A nanobody against 4a-hydroxytetrahydrobiopterin dehydratase

The surface covered by this nanobody was formed by two helical segments of the target and the loop at its N-terminus, and it mixed aliphatic side chains with polar and acidic ones. The target was 4a-hydroxytetrahydrobiopterin dehydratase from Methanomicrobiales, possibly one domain of the full protein. All structures and outcomes were computed, and every statement about binding rests on a prediction, not a measurement.

Target sequence: MECTPDQEGLAPLTRREIADLKSQVPDWRIEEGRLIRRFETAHFMDSIALVTEIARIAKEQEHYPDIRITEYRHVDVIWYSYRYGGITQNDLIMAAKVSAFAQSRSL

Starting nanobody sequence: QVQLVETGGGLVQAGGSLRLSCATSGFDFSKNILGWYRQAPGKERELVASILTSRSTTYADSVKGRFTISRDNAKNTISLEMNSLKPDDTAVYYCNIGTLAGAPPDNWGQGTQVTVSS

This is the structural model for those sequences.
């Protein structure tokens, strides 16, 4: 699926709706109303490379995550729609695209 | 066994309307994304519209404002209301289970032909 532009009927998903779709993004957790996955890398430059690839995926869909690198090797990717104050369908679509990328790279 | 049966296609003049229907069985309809796809001769099958369990919808840019997808969880059906049809909308239309990312399952029905004359 492709992300929907912001003006076209986006709304936060309910907890039930997220639960129904969660099986397609099993490596992502819900924490404080955000959809989060932590990646572990071997070296700092691997963390930067991962962030760069995720950024390219985000740019293609024009929907962007929060990204955090901690302890040089922990990469948190966080989906949340600030305009709507919750997790929308676009956040789940993006989490699924990042998961497909990660699977293709054996991450 | 998943089954998907598309109906409602036909020949229509440009600017006309059609309503497609998809009867489904063999899976939990209420917990799945559903989508309409189309394939024109010599082209790859493309996603036209999707509807999530929340009834949130997405559309290909080429059909936005003209097509409307809907679902009826009581009848396990989805529909595609097509308005302001153009010759470029000529294709075989299919329904299927949708995915957030990746290809839909390989359980295609026969589809329904939509032909838009100029």
């Amino acid at each position: 699926m492709e992300c929907t532009p912001d003006q076209e009927g986006l709304a936060p998903l309910t907890r039930r709706e997220i639960a129904d779709l969660k099986s397609q993004v099993p490596d992502w957790r819900i924490e404080e109303g955000r959809l989060i996955r932590r990646f572990e890398t071997a070296h700092f430059m691997d963390s930067i490379a991962l962030v760069t690839e995720i950024a390219r995926i985000a740019k293609e869909q024009e929907h962007y995550p929060d990204i955090r690198i901690t302890e040089y090797r922990h990469v948190d990717v966080i989906w949340y729609s600030y305009r709507y104050g919750g997790i929308t369908q676009n956040d789940l679509i993006m989490a699924a695209k990042v998961s497909a990328f990660a699977q293709s790279r054996s991450l | 066994q998943v089954q998907l049966v598309e109906t409602g296609g036909g020949l229509v003049q440009a600017g006309g309307s059609l309503r497609l229907s998809c009867a489904t069985s063999g899976f939990d309809f209420s917990k799945n994304i559903l989508g309409w796809y189309r394939q024109a001769p010599g082209k790859e099958r493309e996603l036209v519209a999707s509807i999530l369990t929340s009834r949130s919808t997405t559309y290909a840019d080429s059909v936005k404002g003209r097509f409307t997808i809907s679902r009826d969880n009581a009848k396990n059906t989805i529909s595609l209301e097509m308005n302001s049809l153009k010759p470029d909308d000529t294709a075989v239309y299919y329904c299927n289970i949708g995915t957030l990312a990746g290809a839909p399952p390989d359980n295609w029905g026969q589809g329904t032909q939509v032909t838009v004359s100029s």

Residues are numbered sequentially along each chain, without an antibody numbering scheme. At the start, the nanobody's CDR1 met target M1 and L21, CDR2 reached M1, E17 and Q89, and CDR3 lay against M1, Q24 and the helix bearing L92, I93 and A96. Each variant was compared with the parent sequence, meaning the best design up to that point. All substitutions were in the nanobody.

Variant 1. L100Y, in CDR3, weakened the modelled interaction. The parent's leucine had rested against target Q24, L92, I93 and A96, while its backbone formed hydrogen bonds with M1 and Q24. The tyrosine variant could not be placed reliably on the target, so its contacts were unknown. A rigid, hydroxyl-bearing ring may have fitted this largely aliphatic patch poorly.

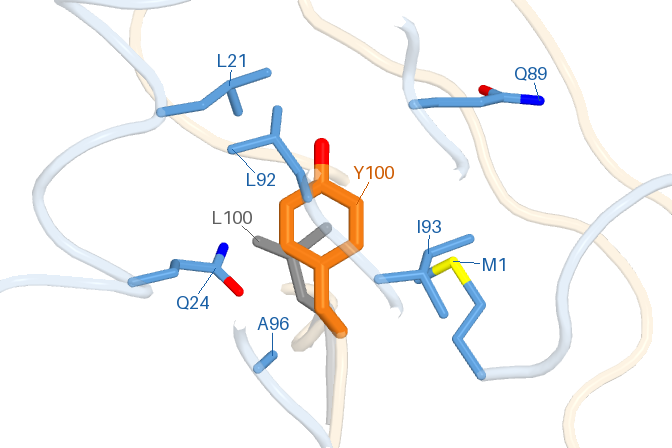
L100Y near target Q24, L92, I93 and A96, with the old side chain in gray, the new one in orange and target residues in blue. Only one of the repeated predictions is pictured each time, with dashes for its possible hydrogen bonds; the description keeps to bonds found in a majority of the models.

Variant 2. With T99Y and L100M together, the modelled interaction was weaker. T99, also in CDR3, had only grazed target M1 and Q24, and no dependable binding geometry emerged for the variant. Methionine is hydrophobic but unbranched and more flexible than leucine, while tyrosine is much bulkier than threonine. Either change could have been responsible.

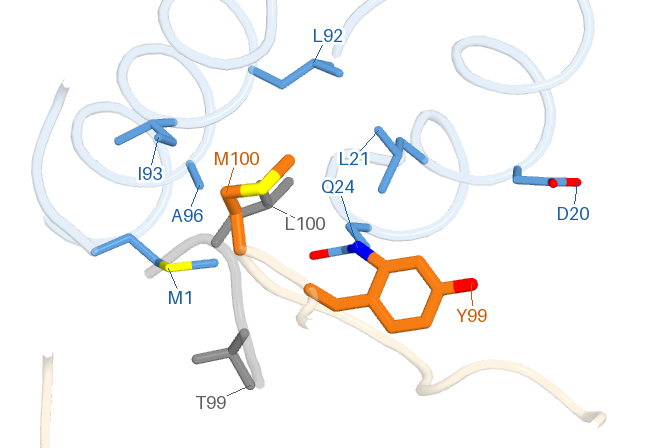
T99Y and L100M with target M1, Q24, L92 and I93.

Variant 3. Combining S54N in CDR2 with L100N also gave a weaker modelled interaction. S54 had touched target E17, but the variant's position on the target was too uncertain to say what replaced that contact. Asparagine at position 100 would have brought a polar amide to nonpolar neighbours, a plausible cost that could not be separated from the effect of S54N.

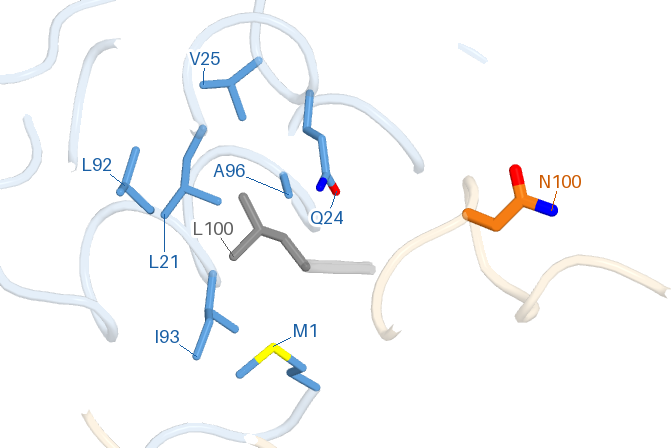
L100N near target Q24, L92 and I93, with the variant superimposed on the parent's pose.

Variant 4. T57I, in CDR2, strengthened the modelled interaction and entered the parent sequence. Threonine had lain at the margin of target T4 and Q89, and isoleucine only brushed Q89. Elsewhere, nanobody T53 replaced S54 against target E17, and framework residue K64 lost its salt bridge to target E8. These contacts did not clearly explain the gain, although a small repositioning of CDR2 was possible.

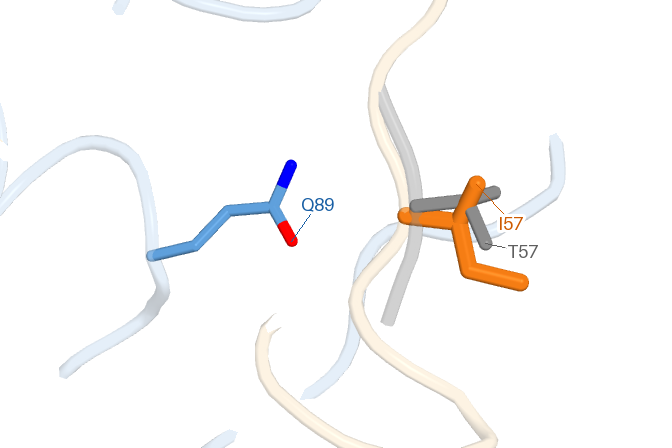
T57I beside target Q89.

Variant 5. L100Q made the modelled interaction much weaker. The leucine's contacts with target L92, I93 and A96 had no identifiable counterpart, because the variant yielded no trustworthy arrangement of the complex. This single substitution suggested that a polar side chain suited the site poorly, since burying an amide costs hydration that nonpolar neighbours cannot repay.

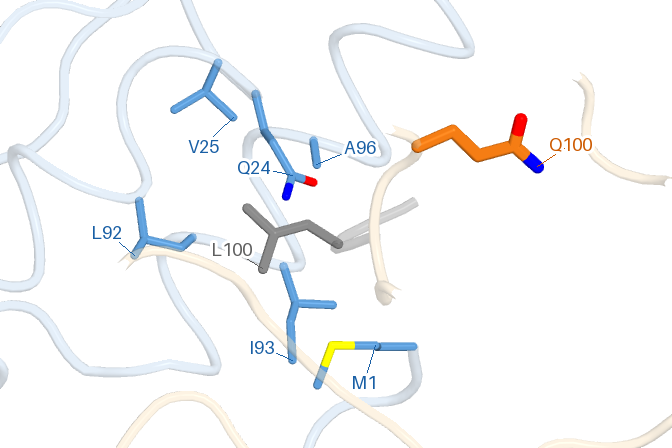
L100Q among target Q24, L92, I93 and A96, with the variant overlaid on the parent's pose.

Variant 6. L52F and S56F, both in CDR2, made the modelled interaction much stronger, and both were carried forward. L52 had touched target M1, whereas F52 lay along E17, D20 and L21. S56 had touched Q89, whereas F56 reached M1, L13, L21 and I93 as well. Nanobody T53 gained a hydrogen bond to target E17, and R55 moved against the same glutamate. Nanobody S50 lost contact with target M1, L100 lost its backbone bond to M1, and A101 left target K97. Covering more hydrophobic surface probably outweighed these losses, although the individual contributions of the rings were not isolated.

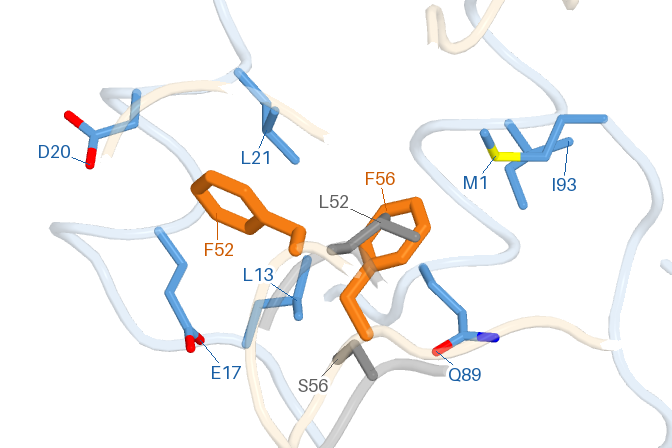
L52F and S56F with target M1, L13, E17, D20, L21, Q89 and I93.

Variant 7. F52Y with L100I left the modelled interaction essentially unchanged, and the parent sequence was retained. Y52 kept the phenylalanine's contacts and added a hydrogen bond to target D20. I100 preserved contact with target Q24 and L92, also reached M1, I93 and A96, and restored the backbone bond to M1. Meanwhile, nanobody F56 traded target L13 and I93 for L92. Both substitutions were conservative and seemed tolerated, though opposing effects could have cancelled.

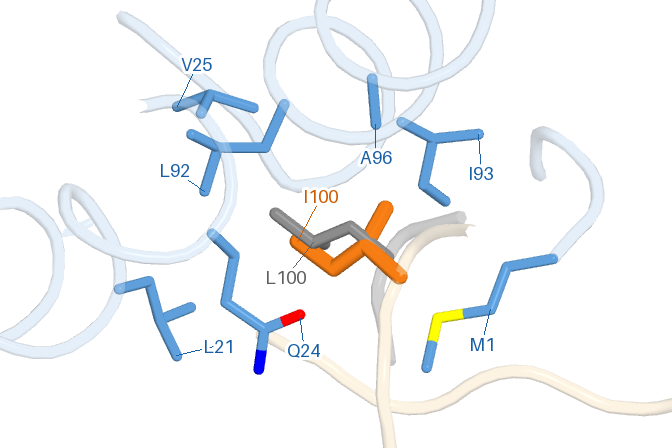
L100I with target M1, Q24, L92, I93 and A96.

Variant 8. The modelled interaction weakened sharply with L100G. Leucine had contacted target Q24 and L92 in the parent, and the glycine variant had no reliable placement. Glycine can still form backbone hydrogen bonds, so the likelier causes were the missing hydrophobic side chain and a more flexible CDR3.

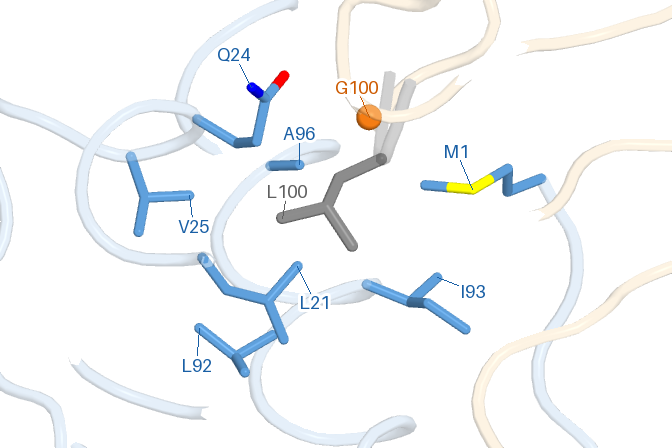
L100G near target Q24, L92 and I93.

Variant 9. I57V made no appreciable difference to the modelled interaction, and isoleucine stayed. In the parent, I57 now formed a backbone hydrogen bond to target Q89, and valine did the same. Both residues are hydrophobic and branched at the beta carbon, so isoleucine's extra carbon appeared to contribute little.

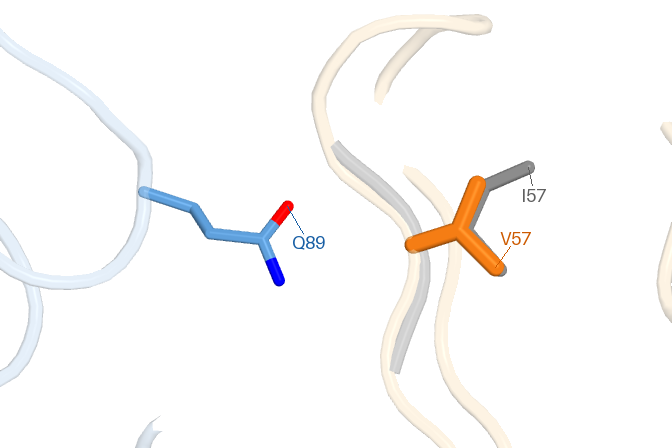
I57V next to target Q89.

Variant 10. F52N together with L100N produced a much weaker modelled interaction. The pair removed the ring lying along target E17, D20 and L21 as well as the leucine against Q24 and L92, and the resulting complex was too uncertain to interpret. The outcome was consistent with a need for nonpolar packing, but it did not show how much each position mattered.

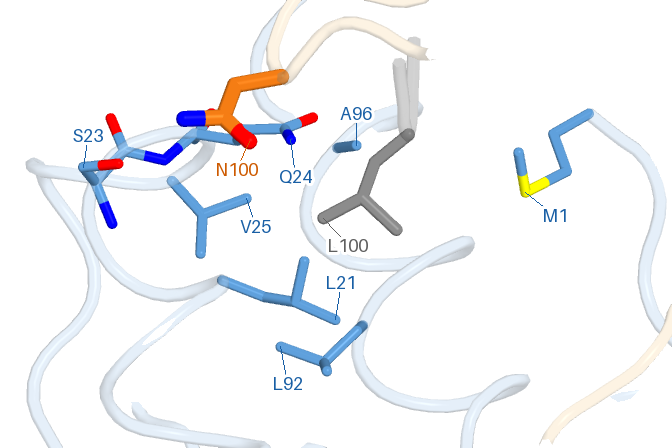
L100N near target L21, Q24 and L92, with the variant laid over the parent's pose.

Variant 11. R55Q, in CDR2, greatly weakened the modelled interaction. Arginine had lain against target T14 and E17 and formed a salt bridge with E17. The shorter, neutral glutamine made only glancing contact with target G9, L10 and Q89. Nanobody L100 regained its backbone bond to target M1, but this did not compensate. The charge pair and the packing around it therefore appeared important.

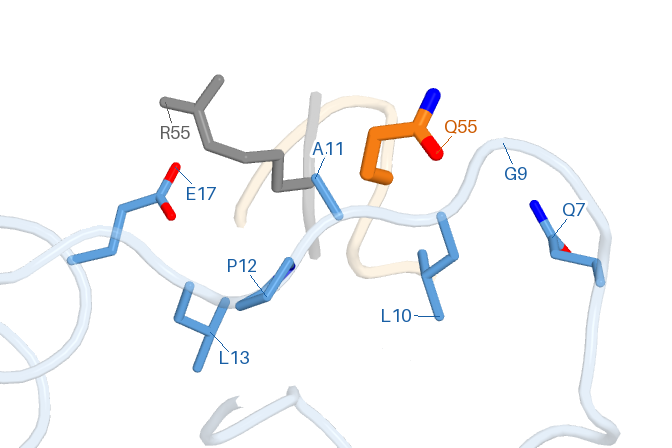
R55Q with target G9, L10, L13 and E17.

Variant 12. After F56E and T58S, both in CDR2, the modelled interaction was far weaker. Of the phenylalanine's partners, target M1, L13, L21, Q89 and I93, glutamate kept only L13. T58 had rested on target M1, whereas serine merely skimmed T4. Nanobody I57 also lost its hydrogen bond to target Q89, although L100 recovered its bond to M1 and A101 its contact with K97. Placing a charge in a hydrophobic site was a likely cause, but T58S may have contributed.

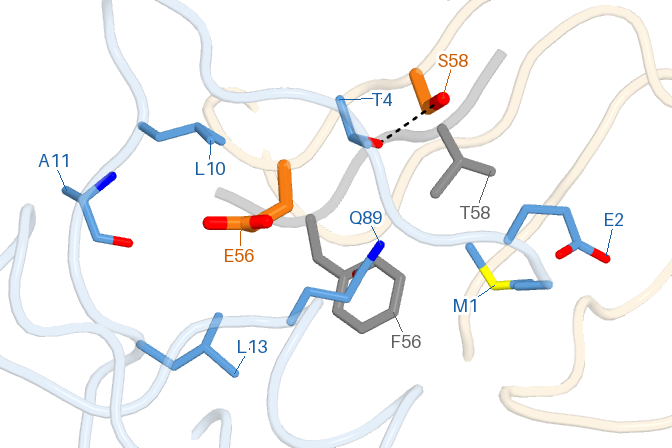
F56E and T58S with target M1, T4, L13 and Q89.

Variant 13. G98A, in CDR3, gave a stronger modelled interaction and was added to the parent sequence. Glycine had been in marginal contact with target Q24, and alanine was in equally marginal contact with M1, so direct packing offered little explanation. Alanine restricts the backbone more than glycine does, and it may have steadied the loop carrying L100.

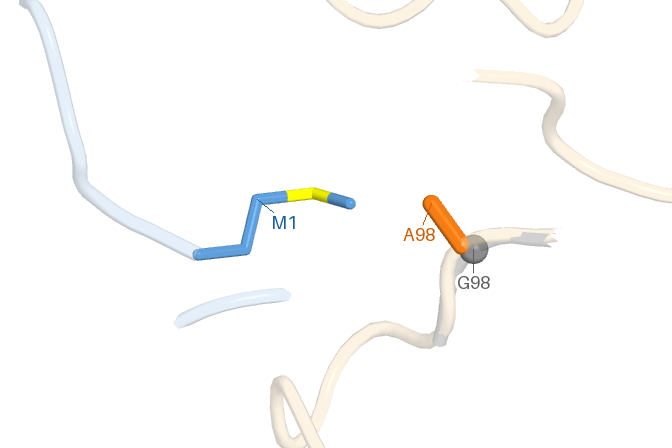
G98A beside target M1.

Variant 14. L100W weakened the modelled interaction considerably. Leucine had contacted target Q24, L92 and I93. Tryptophan kept these partners, extended to M1, L21 and A96, and formed hydrogen bonds with M1 and Q24. The contacts alone did not account for the loss. The large indole may have been accommodated only with strain, which would agree with the result for tyrosine here.

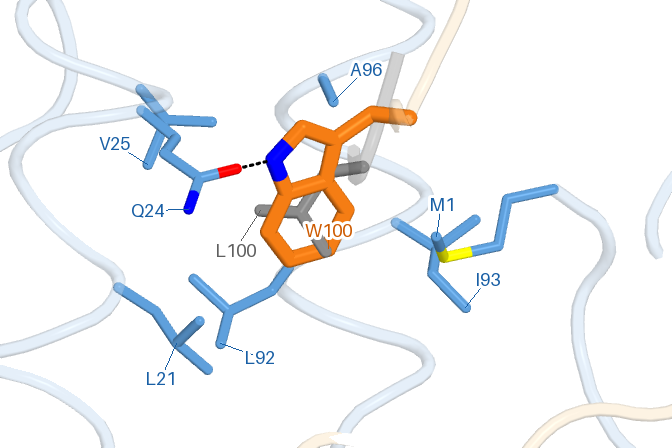
L100W among target M1, L21, Q24, L92, I93 and A96.

Variant 15. A weaker modelled interaction followed T99F and L100A. Like threonine, F99 stayed at the fringe of target M1 and Q24. A100 formed backbone hydrogen bonds with both of these, but its packing was reduced to target I93. Nanobody F56 gained contact with target L92, while F52 lost D20. Alanine probably underfilled the leucine's site, though an effect of T99F could not be excluded.

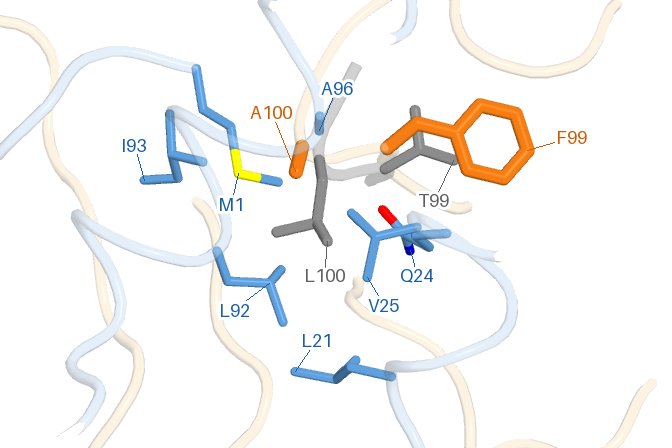
T99F and L100A with target M1, Q24, L92 and I93.

Variant 16. I33Y, in CDR1, left the modelled interaction much weaker. Tyrosine kept the isoleucine's contacts with target M1 and L21 and added a hydrogen bond to Q89. However, nanobody T53 lost its hydrogen bond and packing with target E17, and F52 lost D20. New contacts from nanobody R55, F56 and L100, to target P12, E17 and M1 respectively, did not make up the difference. The larger ring seemed to have disturbed the seating of CDR2.

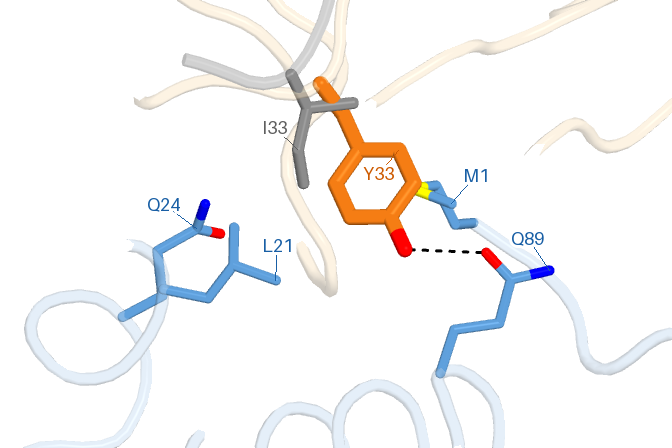
I33Y with target M1, L21, Q24 and Q89.

The best design overall was variant 13, which carried L52F, S56F, T57I and G98A. Its predicted interaction was much stronger than that of the starting nanobody, and its interface was modelled with confidence.

Final nanobody sequence: QVQLVETGGGLVQAGGSLRLSCATSGFDFSKNILGWYRQAPGKERELVASIFTSRFITYADSVKGRFTISRDNAKNTISLEMNSLKPDDTAVYYCNIATLAGAPPDNWGQGTQVTVSS

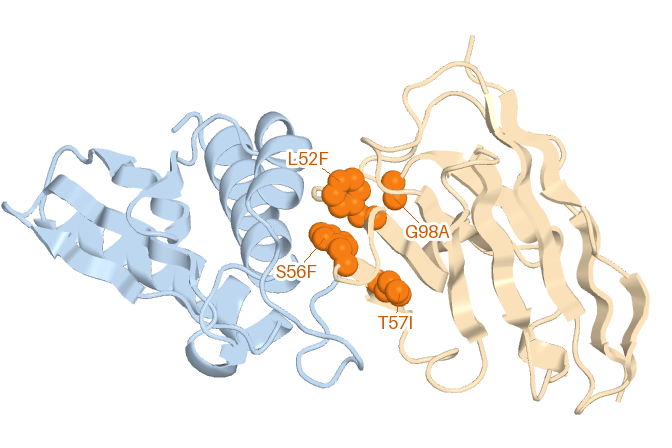
The final complex, with the target in pale blue, the nanobody in pale orange and side chains that differ from the start as orange spheres.

The predictions favored a binder that covered the target's hydrophobic surface while pairing with E17 beside it. CDR2 supplied much of this interface, with phenylalanine at position 56 against target M1, L13, L21, Q89 and I93, and an aromatic ring at position 52 along E17, D20 and L21. Target E17 was best served by the nanobody's positively charged R55, accompanied by a hydrogen bond from T53. Isoleucine or valine suited position 57, and alanine was preferred to glycine at 98. Position 100 called for a medium-sized, branched aliphatic side chain against target Q24, L92 and I93, and isoleucine was preferred to tyrosine at 33.

The predictions disfavored polar, very small or aromatic residues at position 100 and the loss of arginine at 55. Polar or charged replacements at 52 and 56 also fared poorly, though they were tested only alongside other substitutions. Extra hydrogen bonds were an unreliable guide, since the backbone bond from position 100 to target M1 returned in several variants whose modelled interaction was weaker.